Interviewer: The binder covers a surface of loops and helices on a universal stress protein from Myxococcota.

The target sequence is: MYTRILAALDGSPRTDLVLRQAAELAASHGAALDLCRAVNVPLGMPVEAWSLSGEELGSRLVELAHHDLRSLRGSLTVAFPGEIHVRLGRPAQVICDIADAIGADLIVLGSHGFDTLDRLLGTTAARVVNHAPCSVLVVRPPRDAAA

The starting minibinder, 92 residues long, is: SEEEKRRATKEVAEKMIELLEEYKDRTPDLREFYDLLKQLAKGEINIDEFKEKAHSQALWDIPGSMYIILEAQGYTKEAELAYKYFLSRDNQ

Here is the predicted structure of the unmutated complex.
């Protein structure tokens, strides 16, 4: 029985599937549902040429991601207890650190972020599976029907 | 609305190309970003393919970065288009 589920939602095409499956599990277990996302400032971006600092760009990206996660939570038909977490950093590290800090007993994430070219687990999913402090559910897209 | 999406995509991509022109060879990541924007502007890839390719090369949060950069530079129309077509969820 799960009590606190962490859904990692990166904004990729699989985000809605990940959220839906995490919410269904949270509802069936009476669990809290926390959402998270890692954000990152692209390396070498010449932000000073555009009247920005790297810190300012990072802060604005965190705000945008937080807004997106609130919107995703609002799309659910049922409200859940739980919080939204957005942090700068590498995705697998951020996900595992948040799961540990909140005492999550399940992490739900997609098998691939934006990468659709590889049937193996994406780098983030593989690292989370190897390092998570709790159980991990890797959500795969439905298998295509044979023609 | 599909035609509006294509026009908006081209407008955003072209403005970002203009802003990146002097910097495109500074790092391999910027060159890749620039090249992806060129493909997007030409219609060779769509927004979803653009996001997928950008993410795979540590170009995470490119849609948000484009919006913020365009806004900071005073390109309000292009910033609104970036928000609407690259960031926003239609059913909010």
């Amino acid at each position: 029985m799960y009590t606190r589920i962490l859904a990692a939602l990166d904004g990729s095409p699989r985000t809605d599937l990940v959220l839906r499956q995490a919410a269904e599990l949270a509802a069936s277990h009476g669990a809290a549902l926390d959402l998270c996302r890692a954000v990152n400032v692209p390396l070498g971006m010449p932000v000073e040429a555009w009247s920005l600092s790297g810190e300012e760009l990072g802060s604005r990206l965190v705000e945008l991601a937080h807004h997106d996660l609130r919107s995703l939570r609002g799309s659910l038909t049922v409200a859940f207890p739980g919080e939204i977490h957005v942090r700068l950093g590498r995705p697998a590290q951020v996900i595992c650190d948040i799961a540990d800090a909140i005492g999550a007993d399940l992490i739900v994430l997609g098998s691939h972020g934006f990468d659709t070219l590889d049937r193996l687990l994406g780098t983030t999913a593989a690292r989370v599976v190897n390092h998570a402090p709790c159980s991990v559910l890797v959500v795969r897209p439905p298998r295509d029907a044979a023609a | 609305s599909e035609e509006e999406k294509r026009r908006a995509t081209k407008e955003v991509a072209e403005k970002m190309i203009e802003l990146l022109e002097e910097y495109k060879d500074r790092t391999p990541d910027l060159r890749e970003f620039y090249d992806l924007l060129k493909q997007l502007a030409k219609g060779e890839i769509n927004i979803d393919e653009f996001k997928e390719k950008a993410h795979s090369q540590a170009l995470w949060d490119i849609p948000g970065s484009m919006y913020i950069i365009l806004e900071a530079q005073g390109y309000t129309k292009e910033a609104e288009l970036a928000y609407k077509y690259f960031l926003s969820r239609d059913n909010q």

What does that surface offer?

Designer: A hydrophobic patch, including target M45, P46, W50, L57, L61 and L64, with charged residues such as R60 and D68 alongside. All structures and effects on binding here are computed predictions, not measurements. Each design is built on the best so far, the incumbent, and compared with it.

Interviewer: What do the binder mutations H55Y and E71L do?

Designer: Predicted affinity holds steady, so the start remains the incumbent. In helix 3, Y55 trades histidine's contact with target F114 for the loop around S12, hydrogen bonding to the D10 and G11 backbone. In helix 4, L71 loses the salt bridge to target R60. Gain and loss may cancel.

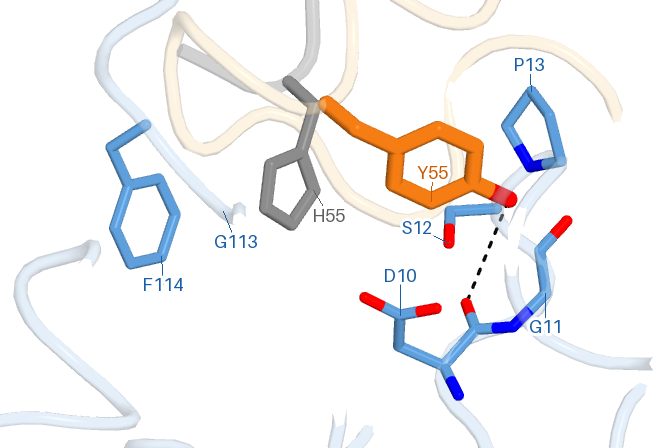
H55Y near target D10, G11 and F114, with the old side chain gray, the new one orange and target residues blue. Each close-up shows one of several predicted models, with close polar atoms joined by dashes; the text counts only contacts that most of the models share.

Interviewer: What about I62A with R89L?

Designer: Predicted affinity falls, and both are dropped. Position 62, in helix 4, has no stable target contact either way. Binder loop residue R89 pairs with target D68 and touches L72, while leucine does neither. That loss may matter, though I62A could also affect the binder's own packing.

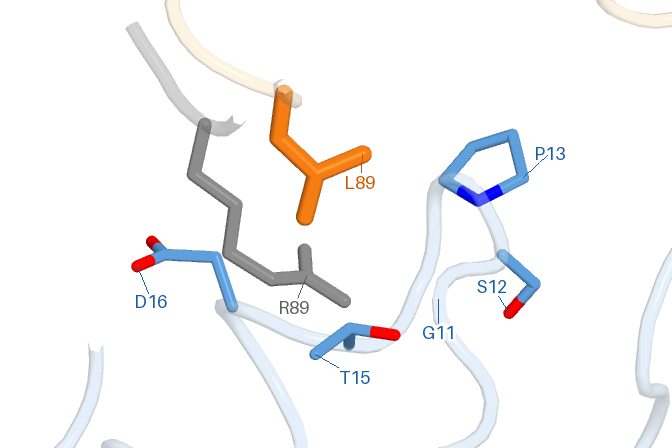
R89L near target P13 and D16, with the old binder superimposed on the new pose.

Interviewer: And W60R with G64A, both in helix 4?

Designer: Predicted affinity increases, making this the incumbent. Tryptophan only grazes target N40 and P42, whereas arginine hydrogen bonds to the target's A38 backbone. Alanine, like glycine, just brushes target L61 and L64, but generally stabilizes helices better. Either mutation could be responsible.

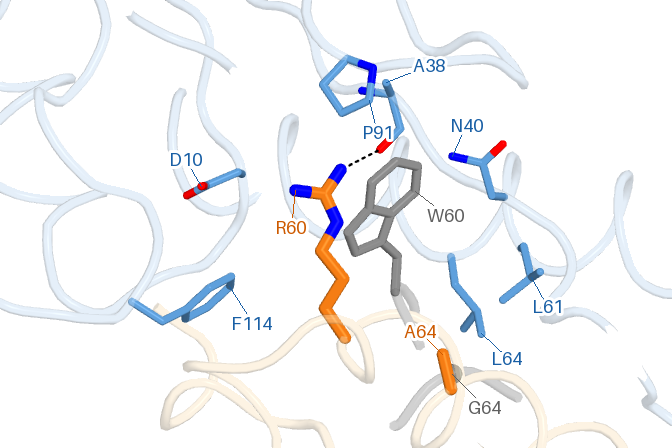
W60R and G64A with target A38, N40, L61 and L64.

Interviewer: How do S65Y and R89Y fare?

Designer: They are predicted to be strongly deleterious and are discarded. In helix 4, S65 fits against target P42 and L57. Tyrosine keeps L57 but leaves P42 for M45, V47 and W50, and its bulk may displace neighbors, since binder T27 and D61 lose contacts. Y89 touches target P13 but forfeits arginine's salt bridge, which in this incumbent is to D16.

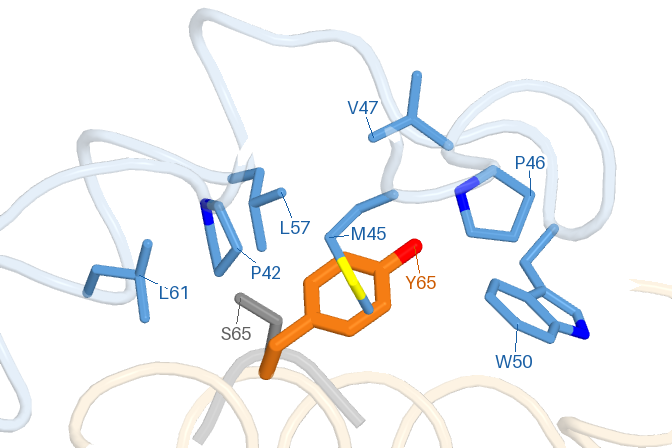
S65Y among target P42, M45, V47, W50 and L57.

Interviewer: What happens with L20F and R89Q?

Designer: The pair is predicted to be neutral and is not kept. In helix 1, F20 extends a marginal contact with target W50 into packing against M45, P46 and W50. Q89 exchanges the salt bridge for a hydrogen bond to the target's G11 backbone, and binder E71 loses its salt bridge too. Added packing may offset the lost charge pairs.

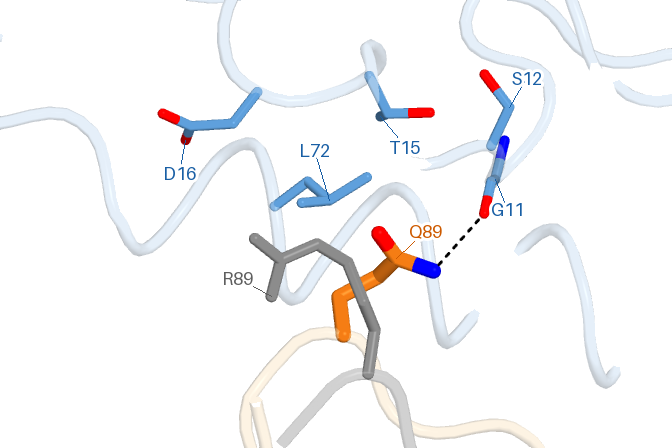
R89Q near target G11, D16 and L72.

Interviewer: And D61N with Q73M?

Designer: Predicted affinity is about the same, so the incumbent stays. Both helix 4 positions keep their main roles: N61 still hydrogen bonds to the target's N40 backbone, though it leaves V39, and M73 still lies against target W50. Position 61 may need hydrogen bonding more than charge.

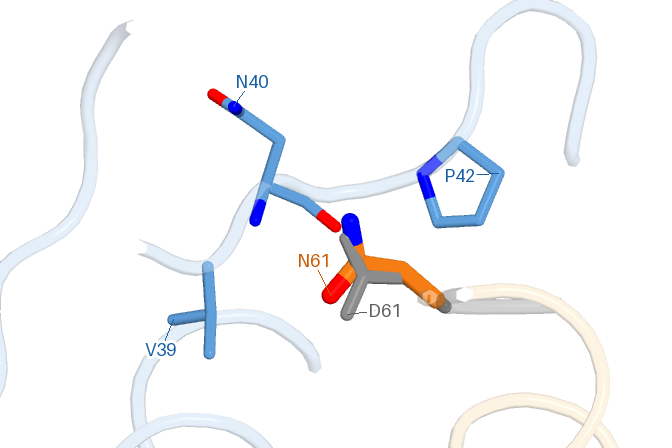
D61N beside target V39, N40 and P42.

Interviewer: What of S65T with Q73K?

Designer: There is no clear change in predicted affinity, and neither carries forward. T65 retains target L57 but loses P42. K73 rests against target W50 as glutamine does, plausibly through the hydrocarbon part of its side chain.

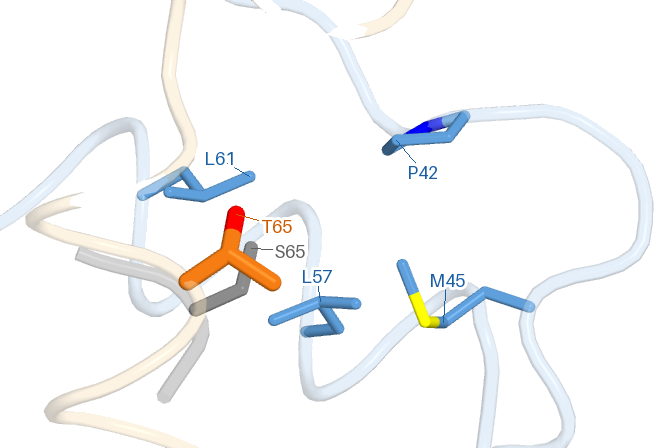
S65T beside target P42 and L57.

Interviewer: Suppose Q73K comes with L30I instead?

Designer: That is also predicted to be neutral, leaving the incumbent in place. In helix 2, I30 preserves leucine's contact with target G44 and adds M45, while K73 stays on target W50. This loop seems to accept either aliphatic shape.

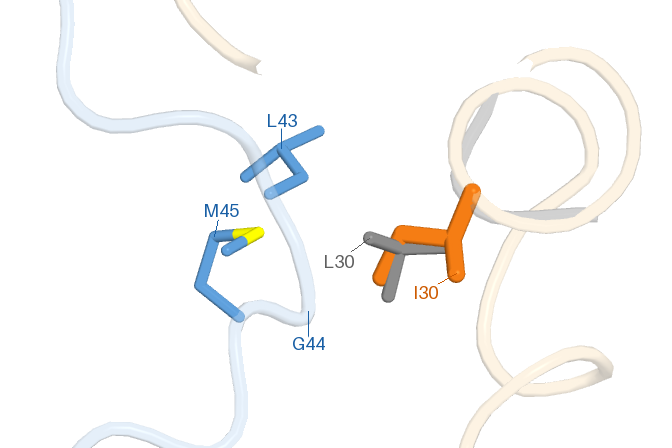
L30I near target G44 and M45.

Interviewer: What do Y23E and I68M do?

Designer: Predicted affinity falls sharply, and the design is rejected. In the incumbent, loop residue Y23 covers target P46, A49 and W50, while I68 in helix 4 sits among target L57, R60, L61 and L64. The mutant cannot be placed reliably, so its contacts are unknown. A charge facing that nonpolar patch is a plausible cause, but methionine may contribute.

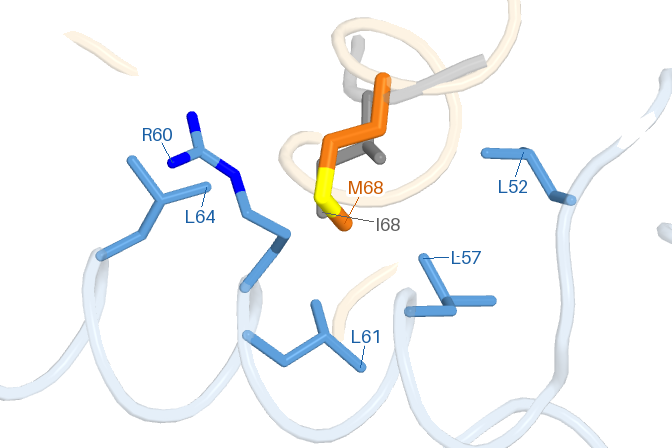
I68M with target L57, R60, L61 and L64.

Interviewer: And Y23I with R89I?

Designer: Predicted affinity stays level, so neither is adopted. I23 keeps target P46 and W50 but loses A49, suggesting that a nonpolar side chain can serve without a ring. I89 replaces the salt bridge to target D16 with contact to L72, so that bridge appears dispensable here.

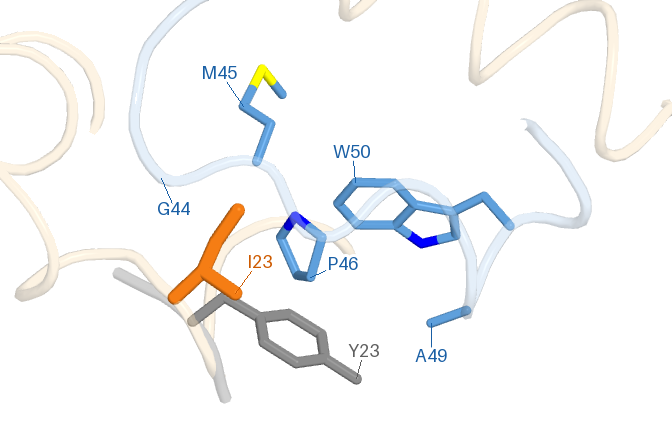
Y23I beside target P46, A49 and W50.

Interviewer: How about Y23F with H55S?

Designer: This is predicted to be beneficial and becomes the incumbent. F23 covers the same target P46, A49 and W50 without the hydroxyl, which may suit the nonpolar surface. The smaller S55 touches target S12 instead of F114, and binder E52 gains a salt bridge to target R14. The credit cannot be divided between the mutations.

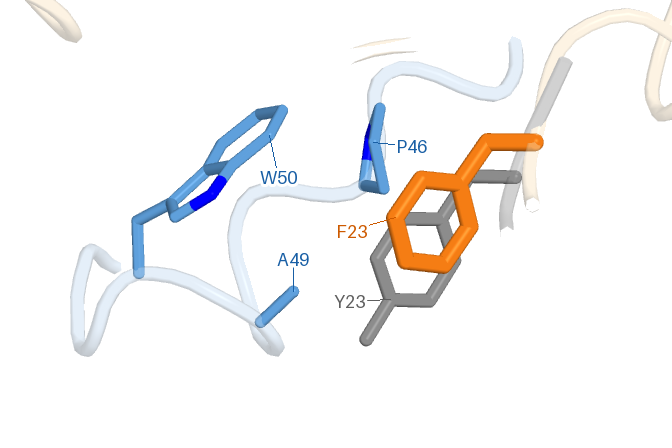
Y23F beside target P46, A49 and W50.

Interviewer: What comes of N46T and M66L?

Designer: Predicted affinity hardly moves, and the incumbent stands. Binder loop position 46 makes no lasting target contact with either side chain, and in helix 4, L66 loses only a glancing touch on target M45. Binder R60 shifts its hydrogen bond from the target's A38 backbone to that of D10, perhaps an even trade.

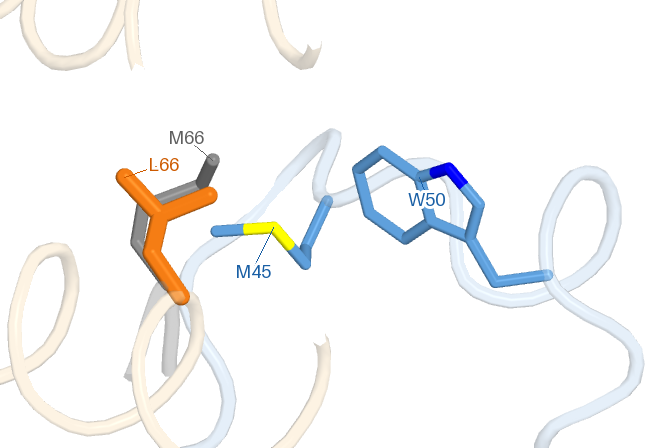
M66L near target M45 and W50.

Interviewer: And P28E with S65T?

Designer: Predicted affinity decreases, so both are set aside. Position 28, in helix 2, has no steady partner on the target before or after, and T65 keeps target P42 and L57 while adding M45. These contacts don't explain the decline. Since S65T appears earlier in a neutral pair, losing the rigid proline is a possible cause.

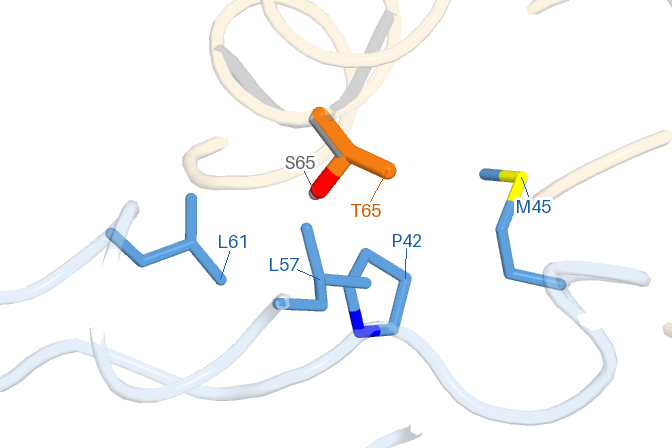
S65T among target P42, M45 and L57.

Interviewer: What about Q73Y with R89N?

Designer: There is a large decrease in predicted affinity, and neither is retained. Y73 still touches target W50, but its hydrogen bond moves from the W50 backbone to that of A49. R89 here pairs with target D16 and D68 and touches L72, while the shorter asparagine merely skims G11. Binder E52 also loses target R14. Lost charge pairing, bulk at 73, or both may be responsible.

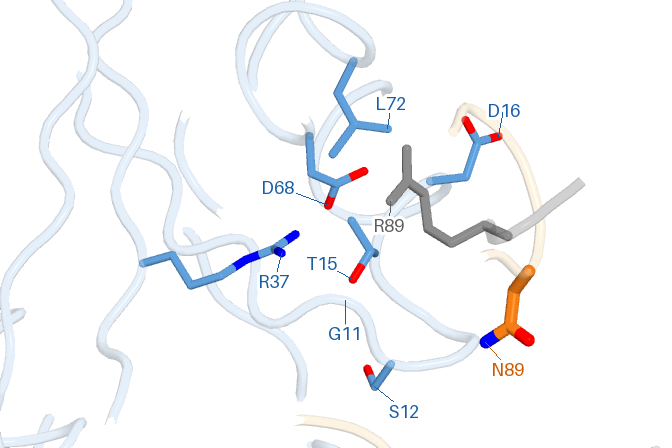
R89N near target G11, D16, D68 and L72.

Interviewer: How do S55Q and S65Y compare?

Designer: Predicted affinity falls steeply, so the incumbent remains. Q55 leaves target S12 for F114. Y65 keeps target P42, swaps L57 for L61 and hydrogen bonds to the N40 backbone, but binder R26, T27 and L30 lose packing against target L43 and G44. Both designs containing S65Y lose contacts there, which suggests crowding, though neither isolates the mutation.

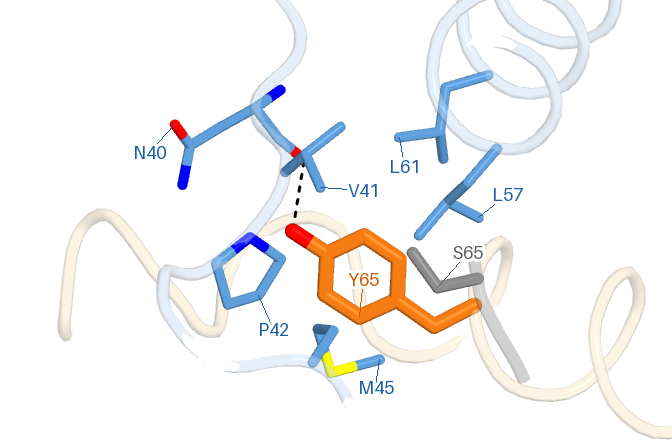
S65Y among target N40, P42, L57 and L61.

Interviewer: And F23Y with R60W?

Designer: Restoring these starting residues is predicted to be strongly deleterious, and they are not kept. Y23 holds target P46 and A49 but loses W50. W60 leans against target V39 without arginine's hydrogen bond to A38. This fits the earlier predicted gains, without showing which reversal costs more.

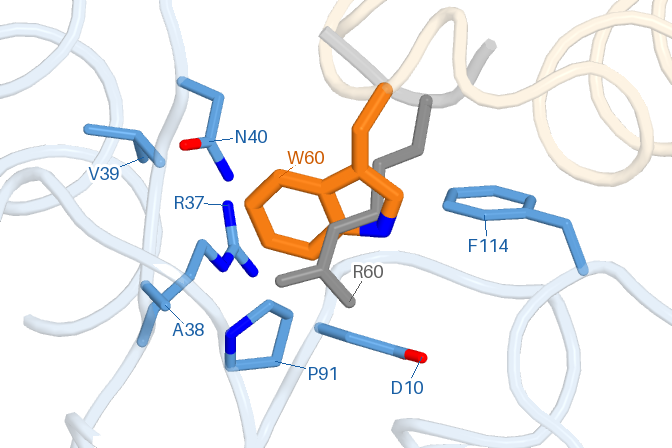
R60W near target A38 and V39.

Interviewer: Which design is best overall?

Designer: The one carrying Y23F, H55S, W60R and G64A, which has higher predicted affinity than the start and a confidently modelled interface.

Its sequence is: SEEEKRRATKEVAEKMIELLEEFKDRTPDLREFYDLLKQLAKGEINIDEFKEKASSQALRDIPASMYIILEAQGYTKEAELAYKYFLSRDNQ

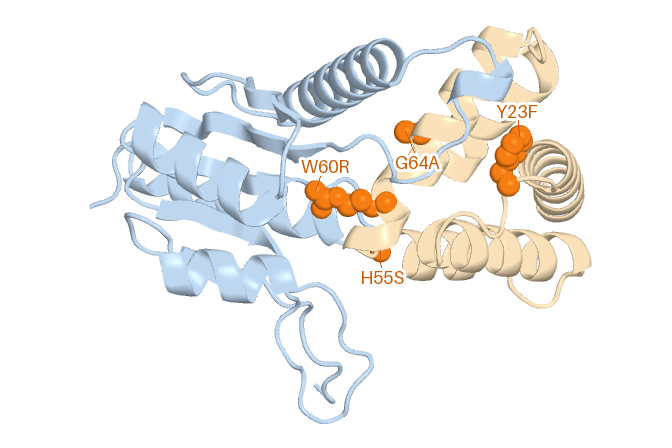
The final complex, with the target pale blue, the binder pale orange and side chains differing from the start as orange spheres.

Interviewer: So what does this target want from a binder?

Designer: The predictions favor nonpolar cover for the hydrophobic patch: phenylalanine at binder position 23 over target P46, A49 and W50, binder L19 and I69 against that tryptophan, and binder I68 against target L57 and L61. They favor hydrogen bonds to the target's backbone, from binder R60 to A38, D61 to N40 and Q73 to W50, although asparagine at 61 and methionine or lysine at 73 seem tolerated. Small residues appear to suit binder positions 55, 64 and 65. Binder E52, E71 and R89 supply salt bridges, though some designs lose those at 71 or 89 without a net predicted cost.

The predictions argue against tyrosine at 65 and, less firmly, a negative charge at 23, tryptophan at 60, and tyrosine at 73 combined with asparagine at 89. Because the mutations all come in pairs, each preference at a single position remains an inference.